The target is large ribosomal subunit protein uL10 from a Deltaproteobacteria bacterium.

Target sequence: MLRKQKEKIVNELHEQIKGSRLIIFTTYTGLNVENMTNLRSSLREAESGFRVVKNTLMKKAAQETDLEHLEEKYFEGPSAILFTSEDPIKPCKVLQEFIKENKQVEIKGGILDGKVLSIDKIKELASLPSREVLLVRLLFLLQASKQGLVNVLMGVPQRLVMVLEAIKKKKES

Starting minibinder: SEEEIEALIDELAELIIKLLKIEDPESEAYKRQYRRVRRAARRLLRVMERAGPKNPNRKAIAAVIRQLLMQ

Folding the sequences together gives this model.
């Protein structure tokens, strides 16, 4: 590979790192062309991408980014990155489902908004509830610290009543 | 301070109530209100983290705020 070609790839990776909120490092050993194409297609639907990277080029691209101080283990062996700029939850769900059927793929770790994520934390992201569920849950907690459950219900729109009833029904099951 | 935390709790609750009354999550009004909610949530989280965990309710509030801010 020519020096100019390597420099172009490093620049592309550098810009991609800077534009991403989430980057997950994985292996890709044992994936055939069909499996790789299916993963890329599923991730594209989640507004995300998947790219096989050369470790030496990725290390260079990581300089002056959130990835600069990552442990050496992320750059050892066959490496691929999952990257996304906005919603980190959808691509994590896609990746977890893909790994269930392609167990030769292993998650090495990741970075979200400049913070290192463990493998367990990435799995947790895949299971997070929706924005509206989180907002209702937060509102309940904020109000409950003061006056109890009755006061939480007094100003609640009908849409929120339906969400609360769904949460209640789920606990009873 | 405890007074600051209680005021931020009240502010965040009011902002969330206003957000949930907006019917279309894709509207600019919803997006503007959601940004206000996120700012208030981050401020409350920061103040609570400085004060340290006081009780299980505040731990739960902090945990849900962290999950919300990931999205």
């Amino acid at each position: 590979m020519l020096r100019k070609q390597k420099e172009k790839i490093v620049n592309e990776l550098h810009e991609q790192i800077k534009g991403s909120r989430l980057i997950i490092f994985t292996t890709y050993t044992g994936l055939n062309v069909e499996n790789m194409t299916n993963l890329r297609s599923s991730l594209r639907e989640a507004e995300s991408g998947f790219r096989v990277v050369k470790n030496t080029l990725m290390k260079k691209a990581a300089q002056e980014t959130d990835l600069e101080h990552l442990e050496e283990k992320y750059f050892e062996g066959p490496s691929a990155i999952l990257f996304t700029s906005e919603d980190p939850i959808k691509p994590c769900k896609v990746l977890q489902e893909f790994i269930k059927e392609n167990k030769q793929v292993e998650i090495k770790g990741g970075i979200l908004d400049g913070k290192v994520l463990s493998i367990d934390k990435i799995k947790e992201l895949a299971s997070l509830p929706s924005r509206e569920v989180l907002l209702v849950r937060l509102l309940f907690l904020l109000q409950a610290s003061k006056q109890g459950l009755v006061n939480v219900l007094m100003g609640v729109p009908q849409r929120l009543v339906m969400v609360l009833e769904a949460i209640k029904k789920k606990k009873e099951s | 301070s405890e007074e600051e935390i209680e005021a931020l709790i009240d502010e965040l609750a009011e902002l969330i109530i206003k957000l949930l009354k907006i019917e279309d999550p894709e509207s600019e009004a919803y997006k503007r209100q959601y940004r206000r909610v996120r700012r208030a949530a981050r401020r409350l989280l920061r103040v609570m983290e400085r004060a340290g965990p006081k009780n299980p309710n505040r731990k739960a509030i902090a945990a849900v705020i962290r999950q919300l801010l990931m999205q």

All structures and binding effects here are computed, not measured, and reflect how a structure prediction model judges the interface.

Q: What do L19F and L68N do to the starting binder?

A: They are predicted to diminish binding sharply. Both leucines originally rest against target L135, and the mutant cannot be placed reliably. A bulkier ring at 19 or a polar amide at 68 may disrupt this greasy patch, but their effects can't be separated.

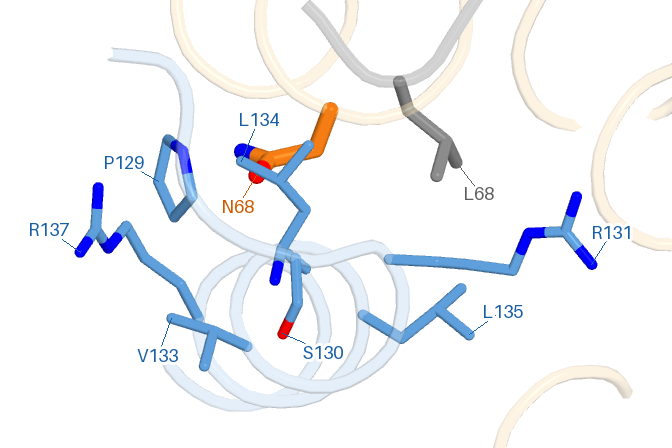
L68N overlaid on the earlier pose, with the old side chain gray, the new one orange and target residues, including R131, L134 and L135, blue. Dashes in these pictures mark polar contacts in a single prediction; the text goes by what most predictions agree on, which may be fewer bonds.

Q: What about L12F with L68V?

A: Binding is expected to stay about level. Binder F12 keeps target L142 and adds L138, while V68 keeps target L135 and adds L134. Binder L19 loses its contact. Both sites seem to tolerate another hydrophobic shape, but neither edit is kept.

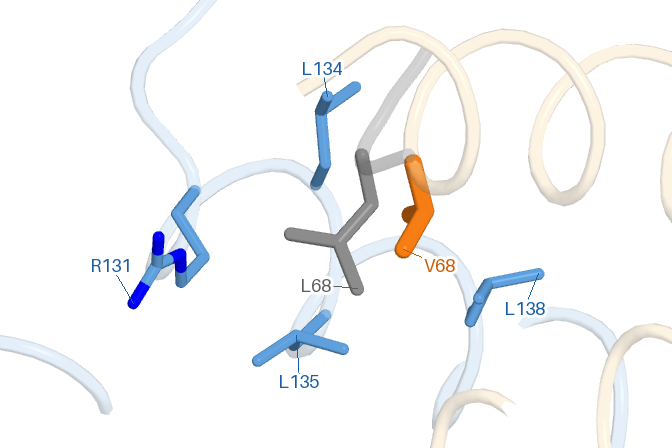
L68V beside target L134 and L135.

Q: How do A13Q, N57M and L69S fare?

A: Little change in binding is predicted, so the start stands. Binder Q13 reaches target L139 as well as L142, and M57 touches target A144 as well as S145. Position 69, which only grazed target R21, now has no lasting partner.

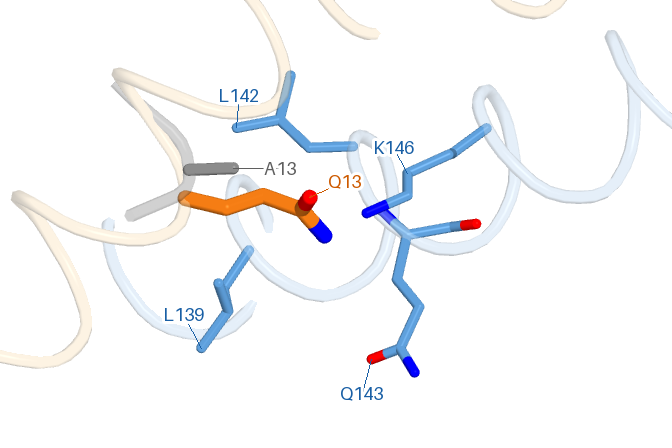
A13Q near target L139 and L142.

Q: What happens with E23P, Y34W and Q67M?

A: The mutant is expected to bind much like the start and is set aside. Binder W34 still leans on target R131, M67 still meets target L128 and L134, and position 23 stays off the interface.

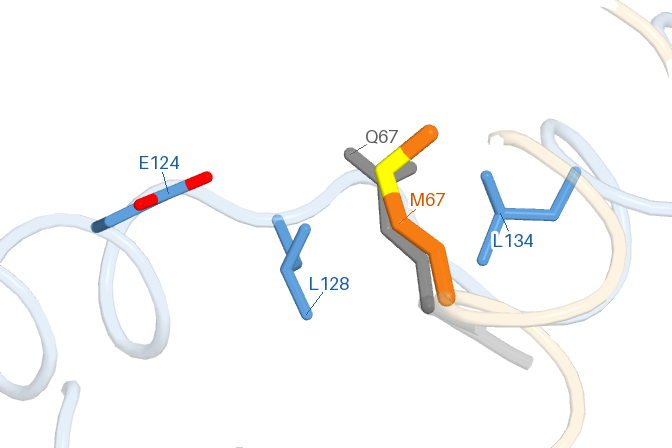
Q67M with target E124, L128 and L134.

Q: And K21R with N57S?

A: These are expected to neither help nor hurt, and are dropped. Binder position 21 has no stable contact either way. The shorter S57 nearly lets go of target S145, suggesting that this contact contributes little.

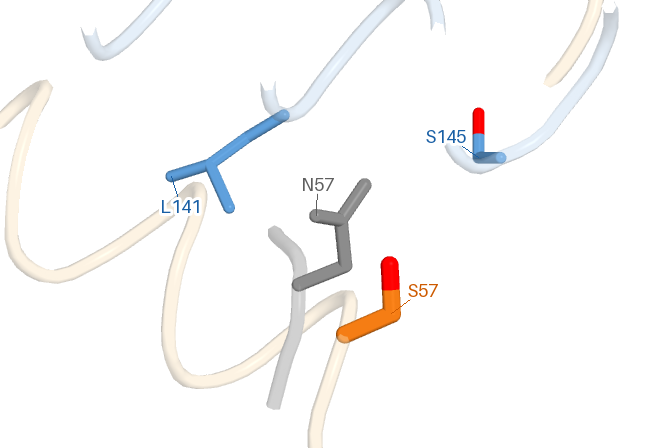
N57S beside target L141 and S145.

Q: What comes of I9V, L12Y and I22V?

A: Predicted binding hardly moves, and the start remains the best design so far. Binder V9 holds on to target L142, Y12 adds target L138 to L142, and position 22 stays out of contact. Binder I16 loses target L139, possibly offsetting the ring's extra reach.

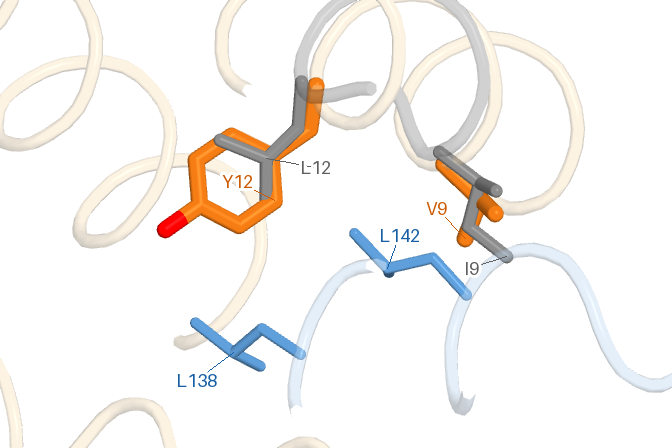
L12Y and I9V with target L138 and L142.

Q: How about L12M, A13L and L44M?

A: This is expected to be a comparable binder, so it isn't kept. All three new side chains touch target L142, with M12 also reaching target L138 and L13 reaching target Q143 and K146. Meanwhile, binder I16 slips off target L135.

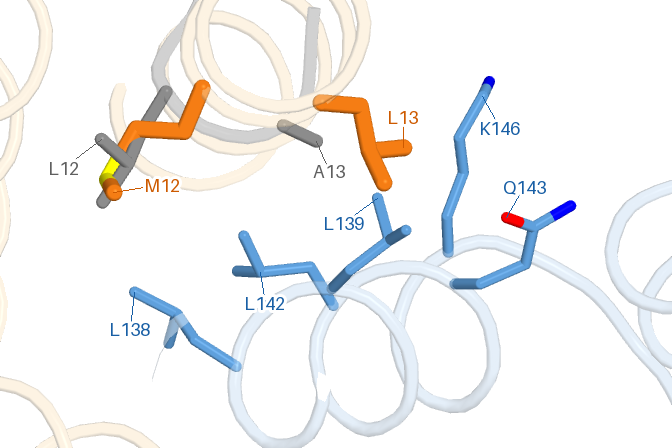
A13L and L12M among target L138, L142, Q143 and K146.

Q: What do L19Y, E23Y and M70I change?

A: They leave predicted binding about the same and are discarded. Binder Y19 takes over the contact with target L135, and position 23 remains unengaged. I70 still touches target L125 and hydrogen-bonds to target R21 through its backbone, which needs no particular side chain.

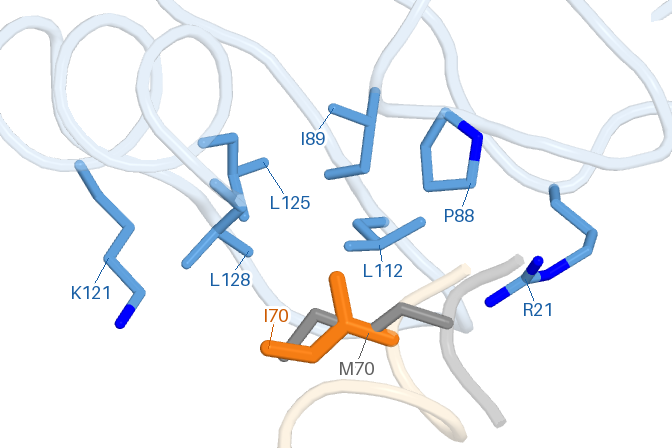
M70I near target R21, L125 and L128.

Q: Where do Y30D and V64I lead?

A: No real shift in binding is predicted, and the start stays. Binder D30 forms a salt bridge with target R131, which tyrosine only brushed, though exposed charge pairs often gain little over water. I64 fills the same spot as valine, among target L134, R137, L138 and L141.

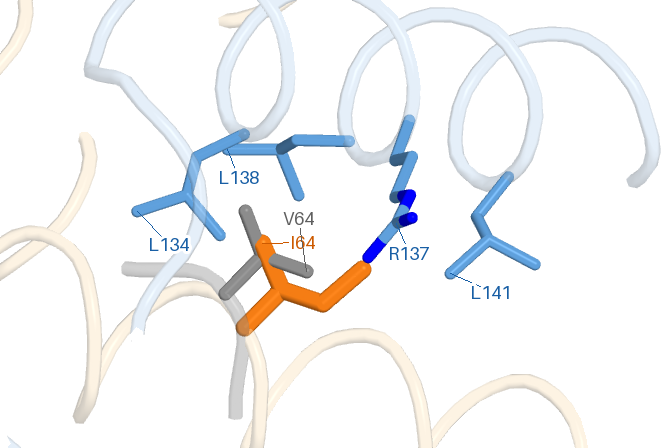
V64I against target L134, R137, L138 and L141.

Q: What happens with I9R and Q71H?

A: The pair is predicted to boost binding, and this mutant becomes the best design so far. Binder R9 still lies against target L142 and now hydrogen-bonds to its backbone, using both a greasy stem and a polar tip. H71 preserves glutamine's links to target R21, I89 and P129, adds a hydrogen bond to target D87, and nestles against D87, S130 and R131. Either edit, or both, could account for the gain.

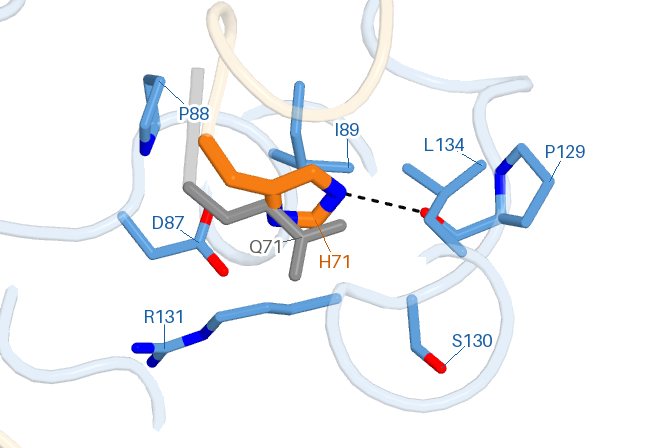
Q71H among target D87, I89, P129, S130 and R131.

Q: With R9 and H71 in place, what do L12V, A13L and E26K do?

A: The mutant is expected to be a stronger binder, and all three edits carry forward. Binder V12 retains target L142, while L13 extends from there to target L139 and Q143. Binder E26 sat near the like-charged target E47; lysine instead rests against it and hydrogen-bonds to the backbone of target E45. Binder K31 also gains salt bridges to target E47 and E86.

Relief of charge repulsion is a plausible cause, especially as A13L appeared in an earlier neutral mutant, but no edit is tested alone.

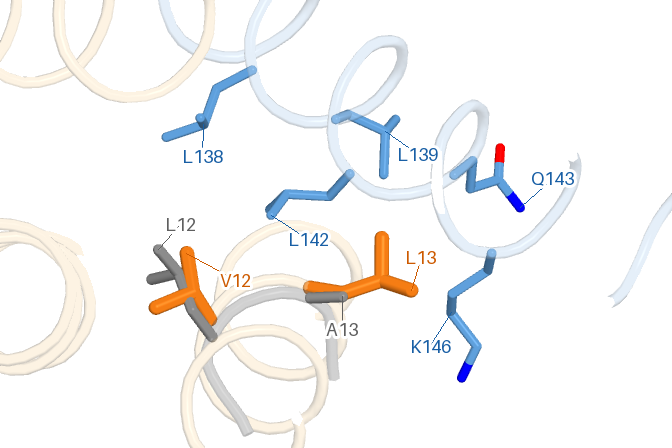
A13L and L12V with target L139, L142 and Q143.

Q: How do D10R, I16M and R38Y fare on this new base?

A: They are expected to hurt and are not kept. Binder R10 loses aspartate's salt bridge to target K146, a likely cost. M16 keeps target L135, L138 and L139, and Y38 removes a positive charge near target R21 without finding a partner. Elsewhere, binder R9 and K26 lose hydrogen bonds, while contacts appear with target V152 and R159.

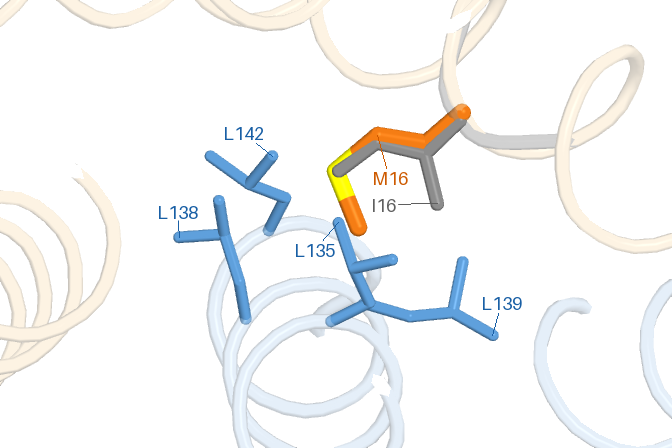
I16M near target L135, L138 and L139, with the old binder overlaid on the new pose.

Q: What about L19N, K26E and V64D?

A: A weaker binder is expected, so the best design so far holds. Binder N19 nearly loses target L135, and E26 again sits near the negative target E47, despite pairing with target K90. D64 forms a salt bridge with target R137 and keeps L138, but gives up L134 and L141. Lost hydrophobic contact and renewed repulsion may both contribute.

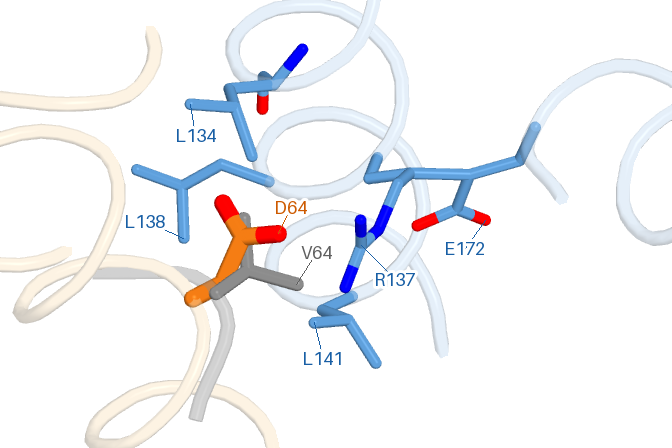
V64D among target L134, R137, L138 and L141.

Q: What comes of Y30W and I65Y?

A: These edits are predicted to diminish binding and are dropped. Binder W30 settles onto target R131 and L135, which tyrosine only skimmed, but Y65 loses isoleucine's contact with target L138. Binder L20 and K26 also lose their holds, so the larger rings may shift how the binder sits.

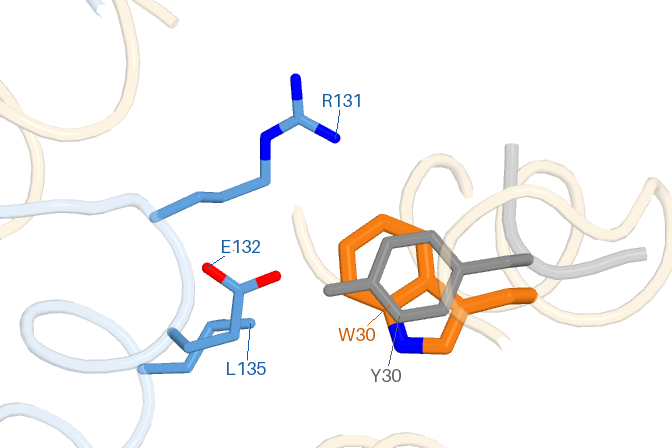
Y30W beside target R131, E132 and L135.

Q: And L13K with Y30L?

A: The pair is expected to hurt, and neither is adopted. Binder K13 still touches target L139 and L142 and now hydrogen-bonds to Q143, while L30 loses tyrosine's faint contacts. These local changes explain little. The cost may lie in binder L20 parting from target L135, and K26 from target E45 and E47.

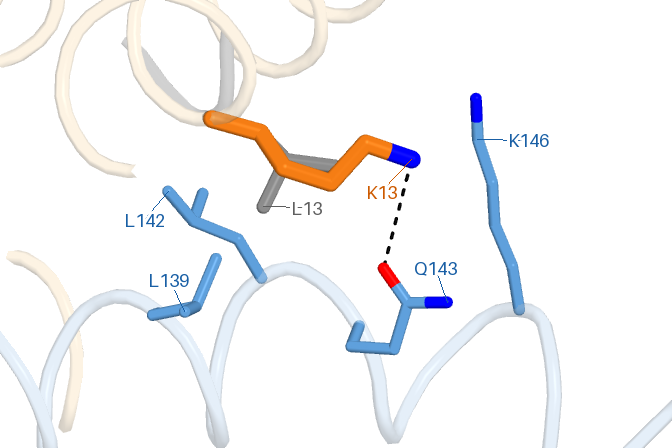
L13K with target L139, L142 and Q143.

The overall best design carries I9R, L12V, A13L, E26K and Q71H. It has a confidently modelled interface and is predicted to bind far better than the start.

Final sequence: SEEEIEALRDEVLELIIKLLKIEDPKSEAYKRQYRRVRRAARRLLRVMERAGPKNPNRKAIAAVIRQLLMH

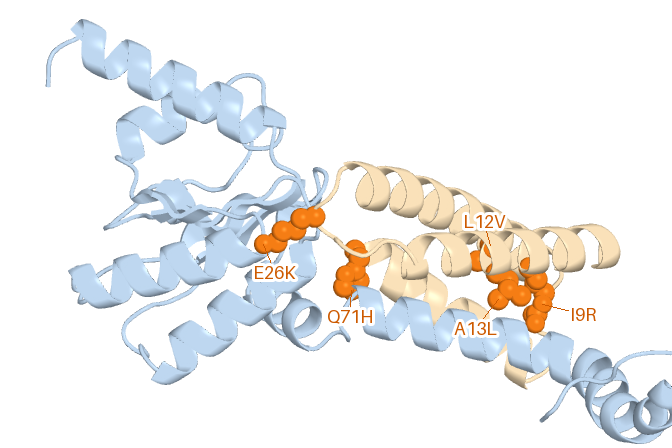
The final complex, with the target pale blue, the binder pale orange and side chains that differ from the start as orange spheres.

The predictions favor a hydrophobic face against the target's leucine-rich helix at L134, L135, L138, L139, L141 and L142. Binder V12, L13, I16, I17, L19 and L20 supply it from the first helix, and A60, I61, V64, I65 and L68 from the third. Position 12 accepts varied hydrophobic or aromatic side chains, but reshaping this face mostly leaves predicted binding unchanged.

Both improved mutants add polar contacts around that core. The favored binder has arginine at 9 to pack and donate a hydrogen bond, histidine at 71 beside target D87, and lysines at 26 and 31 facing the acidic target E45, E47 and E86. It also retains aspartate at 10 opposite target K146.

The predictions argue against small polar or charged residues at binder 19, 64 and 68, a bulky ring at 65, a positive charge at 10 or 13, and a negative one at 26. Each of these cautions is an inference from mutants carrying several edits.